Interviewer: The target is an ester cyclase from Ktedonobacter, possibly just one domain of it: MVIHDAATLVRTLYSLYNAHQTDADWLDKISMLVSENCEALNASTGHICRGKEGFKQCLLNWSIAFPESSNEITNVVATNDQAAVEFISRGTHSGVLHTLKGDIQPTNRKIELRCCDVYRISNNEIVTQHSYYDALGLREQLGLTPARQGQRGESPQQE

The starting design is a 63-residue minibinder: MELTPEQKKRRAYRKKVRIMKKFLKKELEALLEEKRAGDNSEELREQIESVKSSLEYLEKQDN

Co-folded model of the target and the binder:
């Protein structure tokens, strides 16, 4: 007999993440929701965190870059074995953010980032996570977008 | 023993840093092994530099 466990599982995941400042065991609890063969893809960068250990490492990376971060669910759509979670990720960028293109040093800026994660679930464990977010919006909120030449001065002469 | 909210946050952050340092040290060793096995790609070199930079940052957090 199968119940819609996918929605409950992902809501539990976000609740555990949101306890990262106060529950010393939050990562171990999250790892119990994740398959040994899990693949977590960041769709903006192409980076894949693999297995329970990789999944934990990726959550640590974010929670260290944003030590007071939270992920507020705004919508959950689920089937028996899939869930899409829309959420707002909030925090202050007070730690180093590790990316494939290098580290982003703390900017101390606050973010409010609209995100969507899509999950596949098997045997009551997450087997894939695909994370989607506005990467340009993140860079803009952190003050890292390149200056447009016309906005900061005259464009080069076209001669 | 009852910790203040600030003491709980500091303890939780220190634990995150400790665990992350362990992950990064393992990752660095695996990347160096790939390099020793003959991978001279620019991508591998950039990955090694990135992991070293993250470790350096986290070591400063203990200071």
């Amino acid at each position: 007999m199968v119940i819609h466990d996918a929605a409950t599982l992902v809501r539990t995941l976000y609740s555990l993440y949101n306890a990262h400042q106060t529950d010393a065991d939050w990562l171990d609890k999250i790892s119990m929701l994740v398959s040994e063969n899990c693949e977590a893809l960041n769709a903006s960068t192409g980076h894949i965190c693999r297995g329970k250990e990789g999944f934990k490492q990726c959550l640590l990376n974010w929670s260290i870059a944003f030590p007071e971060s939270s992920n507020e669910i705004t919508n959950v759509v689920a089937t028996n074995d899939q869930a899409a979670v829309e959420f707002i990720s909030r925090g202050t960028h007070s730690g180093v953010l590790h990316t494939l293109k290098g580290d982003i040093q703390p900017t101390n800026r606050k973010i409010e980032l609209r995100c969507c994660d899509v999950y596949r679930i098997s045997n009551n464990e997450i087997v894939t996570q695909h994370s989607y977010y506005d990467a340009l919006g993140l860079r803009e909120q952190l003050g890292l977008t390149p200056a447009r030449q016309g906005q900061r001065g005259e464009s080069p002469q076209q001669e | 023993m009852e910790l203040t909210p600030e003491q709980k946050k500091r303890r939780a952050y220190r634990k995150k840093v400790r665990i992350m340092k362990k992950f990064l040290k393992k990752e660095l060793e695996a990347l160096l092994e790939e390099k020793r096995a003959g991978d001279n790609s620019e991508e591998l070199r950039e990955q090694i530099e990135s992991v070293k930079s993250s470790l350096e940052y986290l070591e400063k957090q203990d200071n």

How does it sit?

Designer: The binder's first helix runs from the target's Q21 loop along the helix bearing Q57, L60 and I64. Its second helix meets the target loop from G95 to P106. Every structure and binding effect here is computed, not measured, however plausible it sounds.

Interviewer: What does K to N at position 16 do?

Designer: The binder's K16 hydrogen-bonds to the target's H20 and S63 backbone, and lies against W26, L60, S63 and I64. The variant ranks about level, so lysine stays. Asparagine still touches W26 and L60, and a new hydrogen bond to W26 may offset its shorter reach.

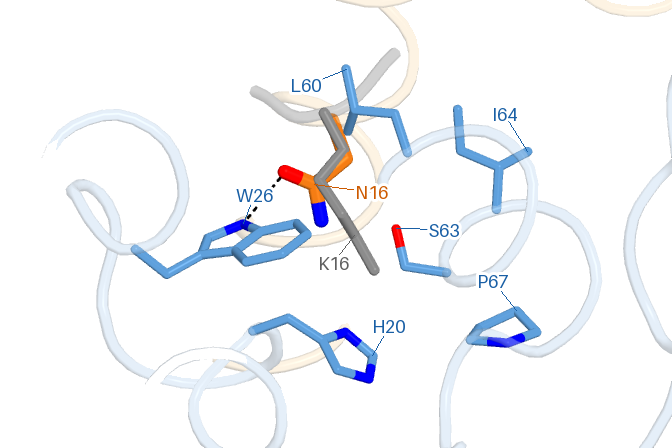
K to N at position 16, with the old side chain gray, the new one orange, and target residues including H20, W26 and L60 blue. Only one of the repeated predictions is pictured each time, with dashes for its possible hydrogen bonds; the text follows the consensus of the predictions, so the two can differ.

Interviewer: And K to R at position 16, with E to M at position 27?

Designer: Besides K16's contacts, this involves the hydrogen bond from the binder's E27 to the target's Q57. The modelled interface deteriorates sharply, and no reliable binding arrangement emerges. Arginine may crowd its site, and methionine cannot replace that bond, but either mutation could be responsible.

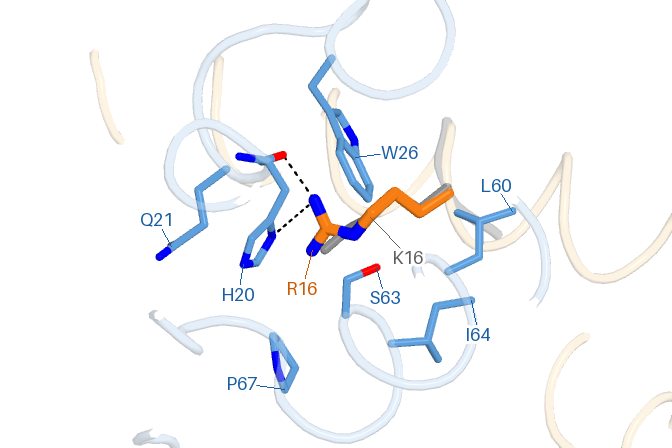
K to R at position 16, near the target's H20, W26, S63 and I64.

Interviewer: What about K to R at position 15, with K to T at position 16?

Designer: The binder's K15 hydrogen-bonds to the backbone of the target's A24, while K16 reaches across to H20 and S63. This variant ranks far lower and cannot be placed with confidence. Branched threonine may suit the helix poorly, though its effect is inseparable from arginine's.

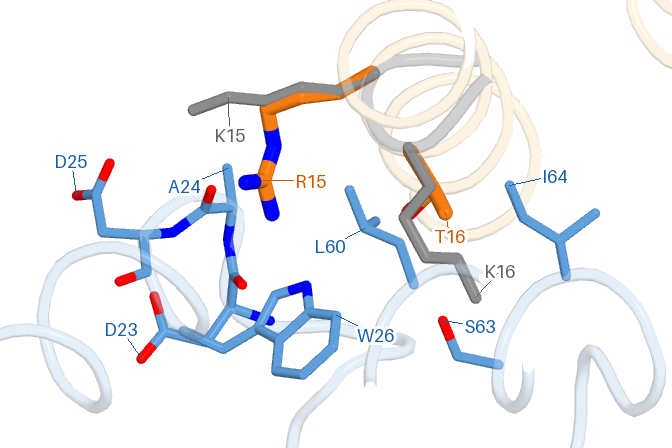
K to T at position 16 and K to R at position 15, overlaid on the earlier design's pose near the target's A24, W26 and L60.

Interviewer: How does V to A at position 17 fare?

Designer: The binder's V17 only grazes the target's I64. The modelled interaction gets weaker. Alanine grazes it too, but the binder's Y13, K16 and M20 lose contact with the target's I64, S63 and Q57, respectively. Despite new polar contacts elsewhere, this suggests valine helps seat the helix.

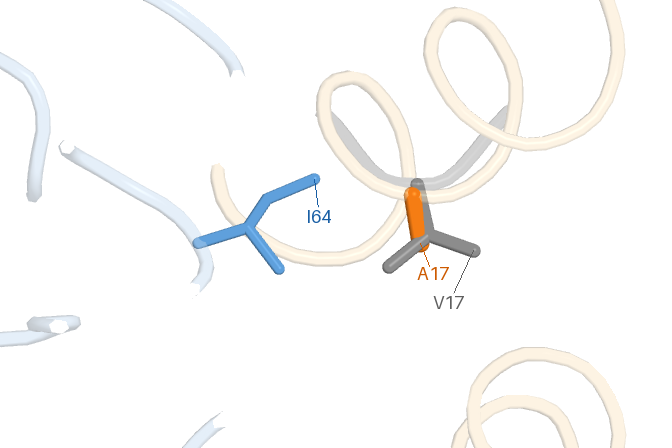
V to A at position 17, beside the target's I64.

Interviewer: Take L to V at position 24 together with L to I at position 58.

Designer: These binder leucines brush the target's Q57 and I64, respectively. The pair is inferior by the score. Neither replacement keeps a steady contact, and the binder's K16 stops resting on the target's S63. Both branch close to the backbone, which helices generally tolerate less well than leucine.

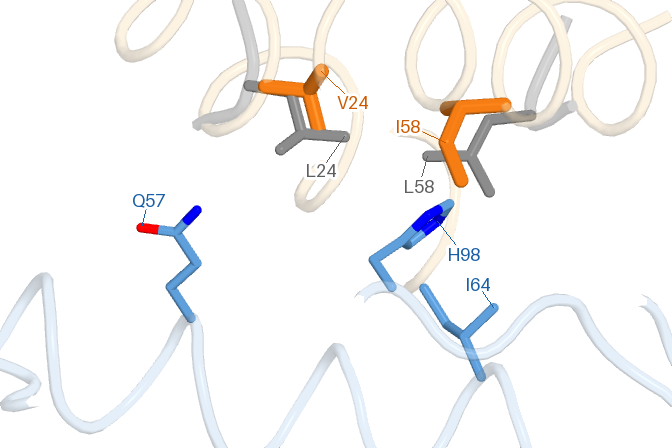
L to V at position 24 and L to I at position 58, with the target's Q57, I64 and H98.

Interviewer: What happens with M to N at position 20?

Designer: The binder's M20 spreads across the target's Q57, L60, N61 and I64. The modelled interface deteriorates. Asparagine keeps L60 and hydrogen-bonds to N61, but I64 loses its packing with this position and with the binder's Y13 and K16. A short polar group probably covers this largely greasy patch poorly.

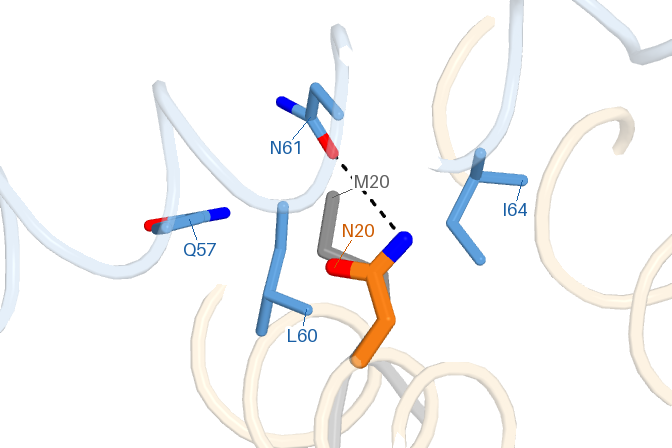
M to N at position 20, facing the target's Q57, L60, N61 and I64.

Interviewer: And F to V at position 23?

Designer: The binder's F23 rests on the target's E53, Q57 and L60. With valine, the design ranks lower. Only Q57 remains within reach, and the binder's Y13, K16 and M20 each shed some packing. The broad ring seems to steady the whole helix.

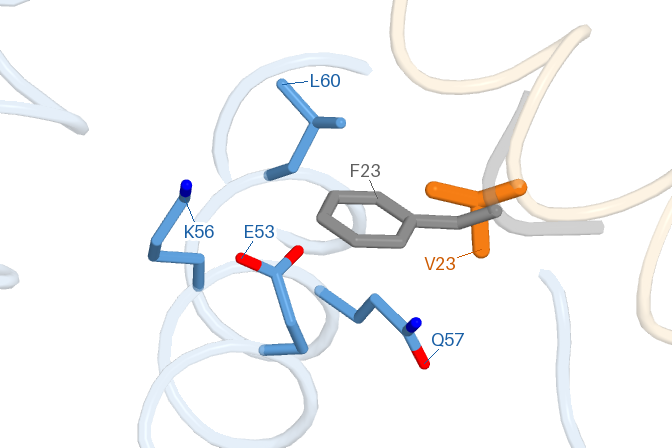
F to V at position 23, with the target's E53, K56, Q57 and L60.

Interviewer: What comes of K to S at position 8?

Designer: The binder's K8 skims the target's Q21. The modelled interaction is essentially unchanged, so the starting design remains the current lead. Serine skims Q21 and T22, and this edge position apparently contributes little.

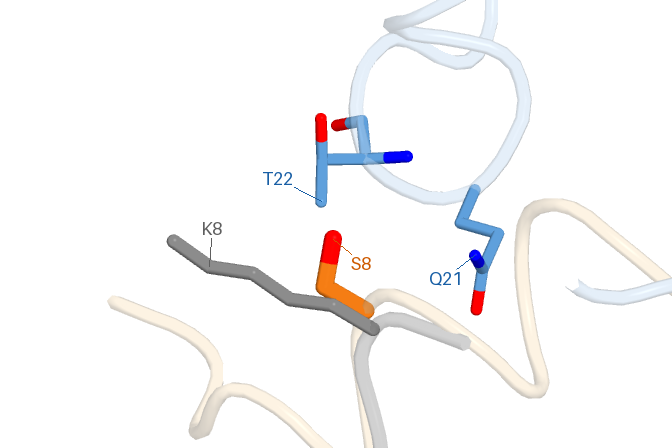
K to S at position 8, near the target's Q21 and T22.

Interviewer: How about V to T at position 51?

Designer: The binder's V51 makes faint contact with the target's H98. The modelled interface improves, and this becomes the current lead. Threonine's own contact is just as faint, but the binder's L24 now settles against H98. A similarly shaped, more polar residue may permit a small adjustment there.

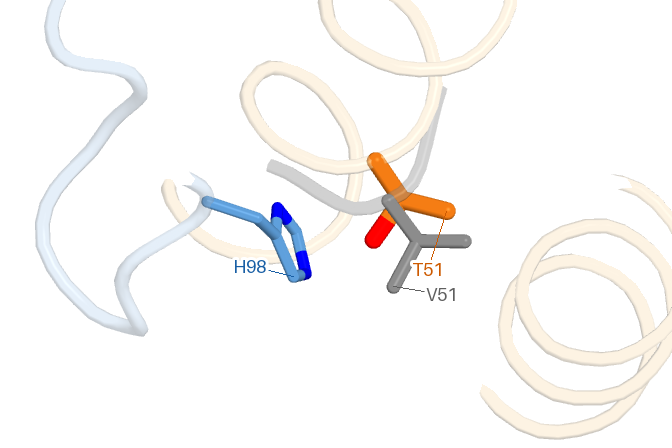
V to T at position 51, beside the target's H98.

Interviewer: What does S to A at position 53 do?

Designer: The binder's S53 hydrogen-bonds to the target's D103. The modelled interaction gets weaker than in the current lead. Alanine hardly reaches D103, and since it lacks only serine's hydroxyl, the missing bond is the likely cause.

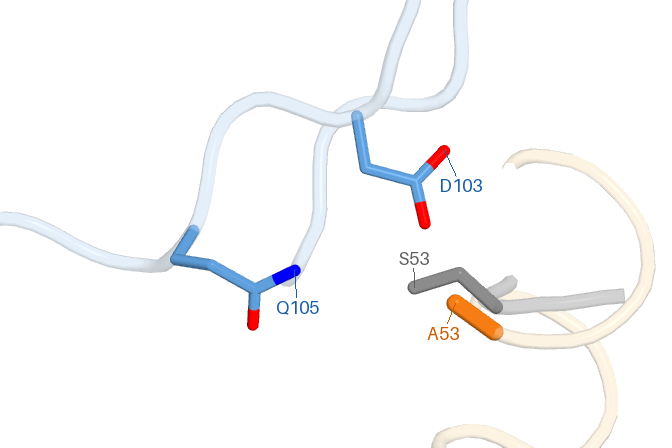
S to A at position 53, with the target's D103 and Q105.

Interviewer: Consider A to H at position 12, plus Y to L at position 13.

Designer: In the starting design, the binder's A12 sits against the target's Q21, and Y13 against I64 and P67. The variant is far inferior by the score, with no dependable placement on the target. Histidine may be too bulky, or leucine a poor substitute for the ring; the pairing leaves that open.

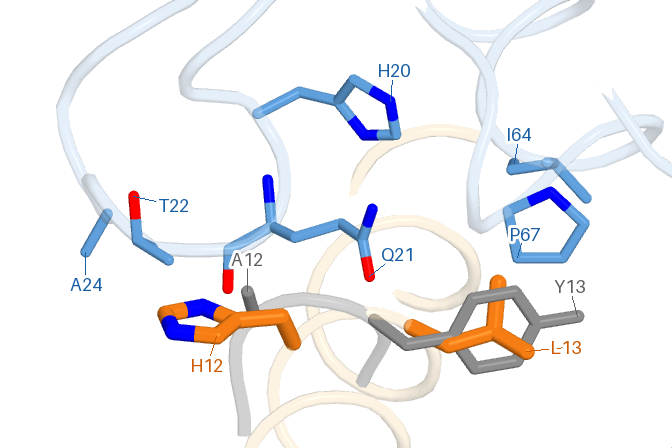
A to H at position 12 and Y to L at position 13, near the target's Q21, I64 and P67.

Interviewer: And M to T at position 20, with E to Y at position 46?

Designer: In the current lead, the binder's M20 contacts the target's Q57, N61 and I64, while E46 grazes K101. The modelled interface deteriorates badly. Threonine retains only I64, and tyrosine just brushes L100. Hydrogen bonds from the binder's E27 to the target's Q57, and from S50 to D103, disappear. Shortening position 20 plausibly hurts again, though tyrosine may share the blame.

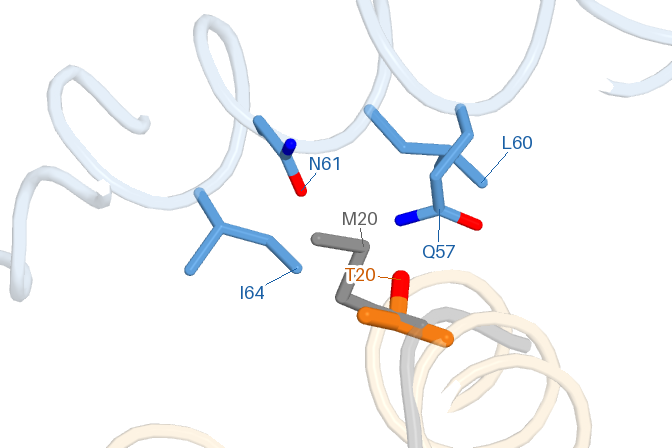
M to T at position 20, facing the target's Q57, L60, N61 and I64.

Interviewer: What about E to M at position 46, with Y to W at position 57?

Designer: The binder's E46 lies at the fringe of the target's K101. Its Y57 covers the target's G95, V96 and P106 and hydrogen-bonds to the S94 backbone. The modelled interaction gets stronger, and both mutations enter the current lead. Tryptophan keeps the packing without the bond, and methionine only grazes K101. The binder's S50 and S53 gain hydrogen bonds to the target's D103 backbone and Q105, respectively, and L58 meets I64. The larger ring may seat this helix better, but neither mutation is tested alone.

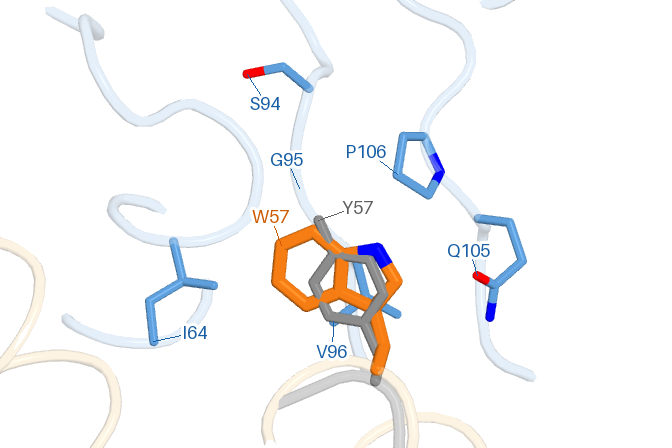
Y to W at position 57, with the target's S94, G95, V96 and P106.

Interviewer: How does K to R at position 8 compare?

Designer: Here the binder's K8 lightly touches the target's Q21 and T22. The ranking hardly moves, and lysine stays. Arginine leans on T22 to no evident benefit, which again suggests a tolerant edge.

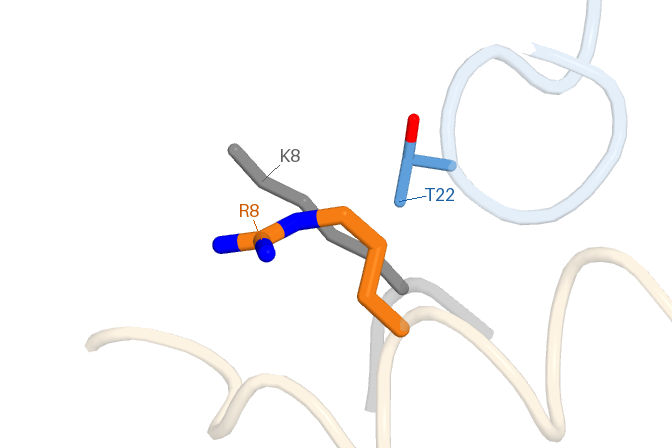
K to R at position 8, beside the target's T22.

Interviewer: Take M to L at position 20 with E to K at position 27.

Designer: The binder's M20 spans the target's Q57, L60, N61 and I64, and E27 now hydrogen-bonds to Q57 and H98. This variant ranks much lower. Leucine holds only L60 and I64, lysine scarcely meets Q57, and the binder's S50 and S53 lose bonds to the target's T99 backbone and Q105. Reduced coverage, the reversed charge or both could explain it.

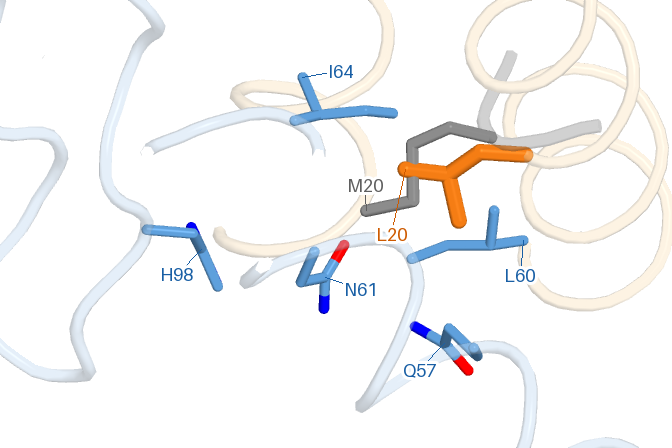
M to L at position 20, with the target's Q57, L60, N61, I64 and H98.

Interviewer: What happens with Q to A at position 47?

Designer: The binder's Q47 lies against the target's L100. The variant is superior by the score and becomes the current lead. Alanine keeps that packing and adds a backbone-to-backbone hydrogen bond with L100, while the binder's M46 settles onto the target's K101. The small side chain probably lets the loop come closer, outweighing the bonds the binder's S50 loses to the target's H98 and D103.

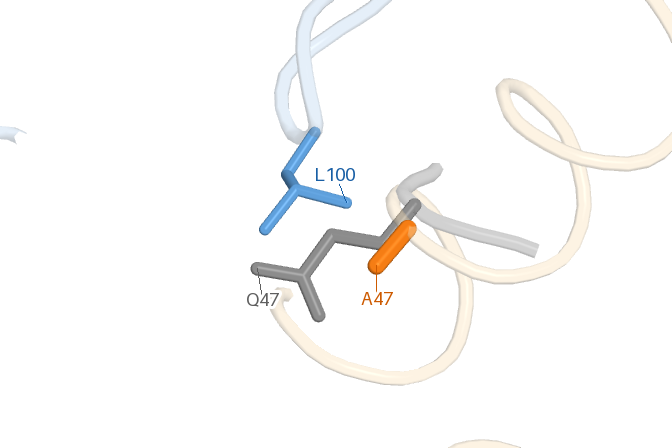
Q to A at position 47, next to the target's L100.

Interviewer: And E to D at position 27?

Designer: The binder's E27 bonds to the target's Q57 and H98. The modelled interaction holds about steady, so glutamate is retained. The shorter acid keeps Q57, and the binder's S50 picks up a hydrogen bond to H98, perhaps compensating.

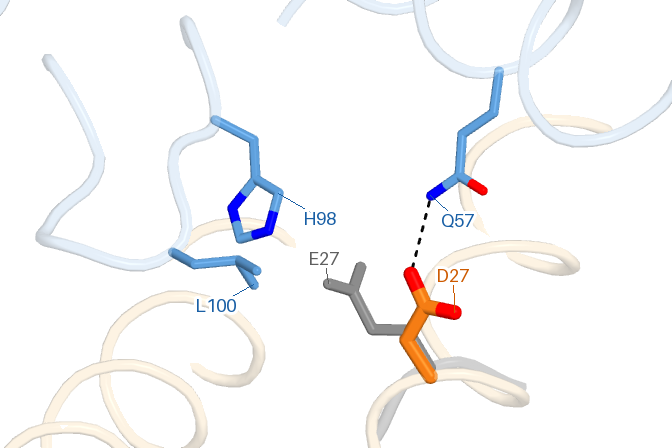
E to D at position 27, with the target's Q57, H98 and L100.

Interviewer: What does K to S at position 25 do?

Designer: The binder's K25 has no lasting contact with the target. The variant is roughly equal by the score and is not adopted. Serine makes no such contact either, which probably explains the indifference.

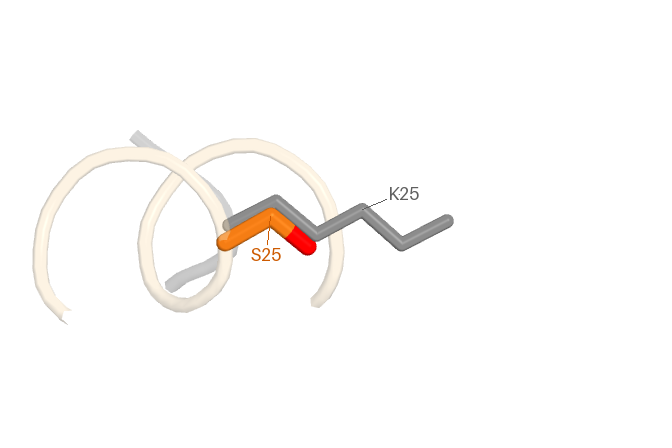
K to S at position 25, with no target residue near enough to show.

Interviewer: Which design comes out best overall?

Designer: The one carrying V to T at position 51, E to M at position 46, Y to W at position 57 and Q to A at position 47, all in the second helix. It ranks far higher than the start, with a confidently predicted interface.

Its sequence is: MELTPEQKKRRAYRKKVRIMKKFLKKELEALLEEKRAGDNSEELRMAIESTKSSLEWLEKQDN

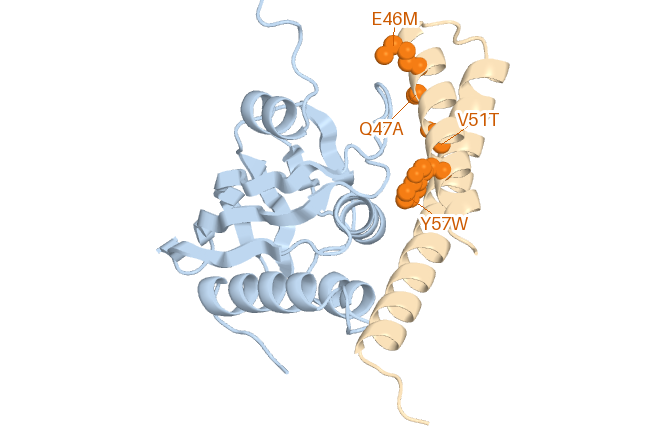
The final complex, with the target pale blue, the binder pale orange and the side chains changed from the start as orange spheres.

Interviewer: So what does this target want from a binder?

Designer: Against the target's Q57, L60 and I64, the predictions favor broad hydrophobic coverage from the binder's M20 and F23, with V17 in support. Binder position 27 suits an acid that bonds to the target's Q57, and position 16 accepts lysine or asparagine beside the target's W26.

Along the target's loop, they favor a small residue at binder position 47 against L100, threonine at 51 near H98, and a hydroxyl at 53 for D103. The binder's S50 and S54 also bond to this loop, though neither is varied. Tryptophan at 57, over the target's G95, V96 and P106, is favored jointly with methionine at 46.

Binder positions 8 and 25 look tolerant. The predictions argue against shrinking 17, 20 or 23 and against removing the hydroxyl at 53. They also disfavor the paired mutations tried at 12 and 13, 15 and 16, 16 and 27, 20 and 27, 20 and 46, and 24 and 58, although the individual culprits remain uncertain.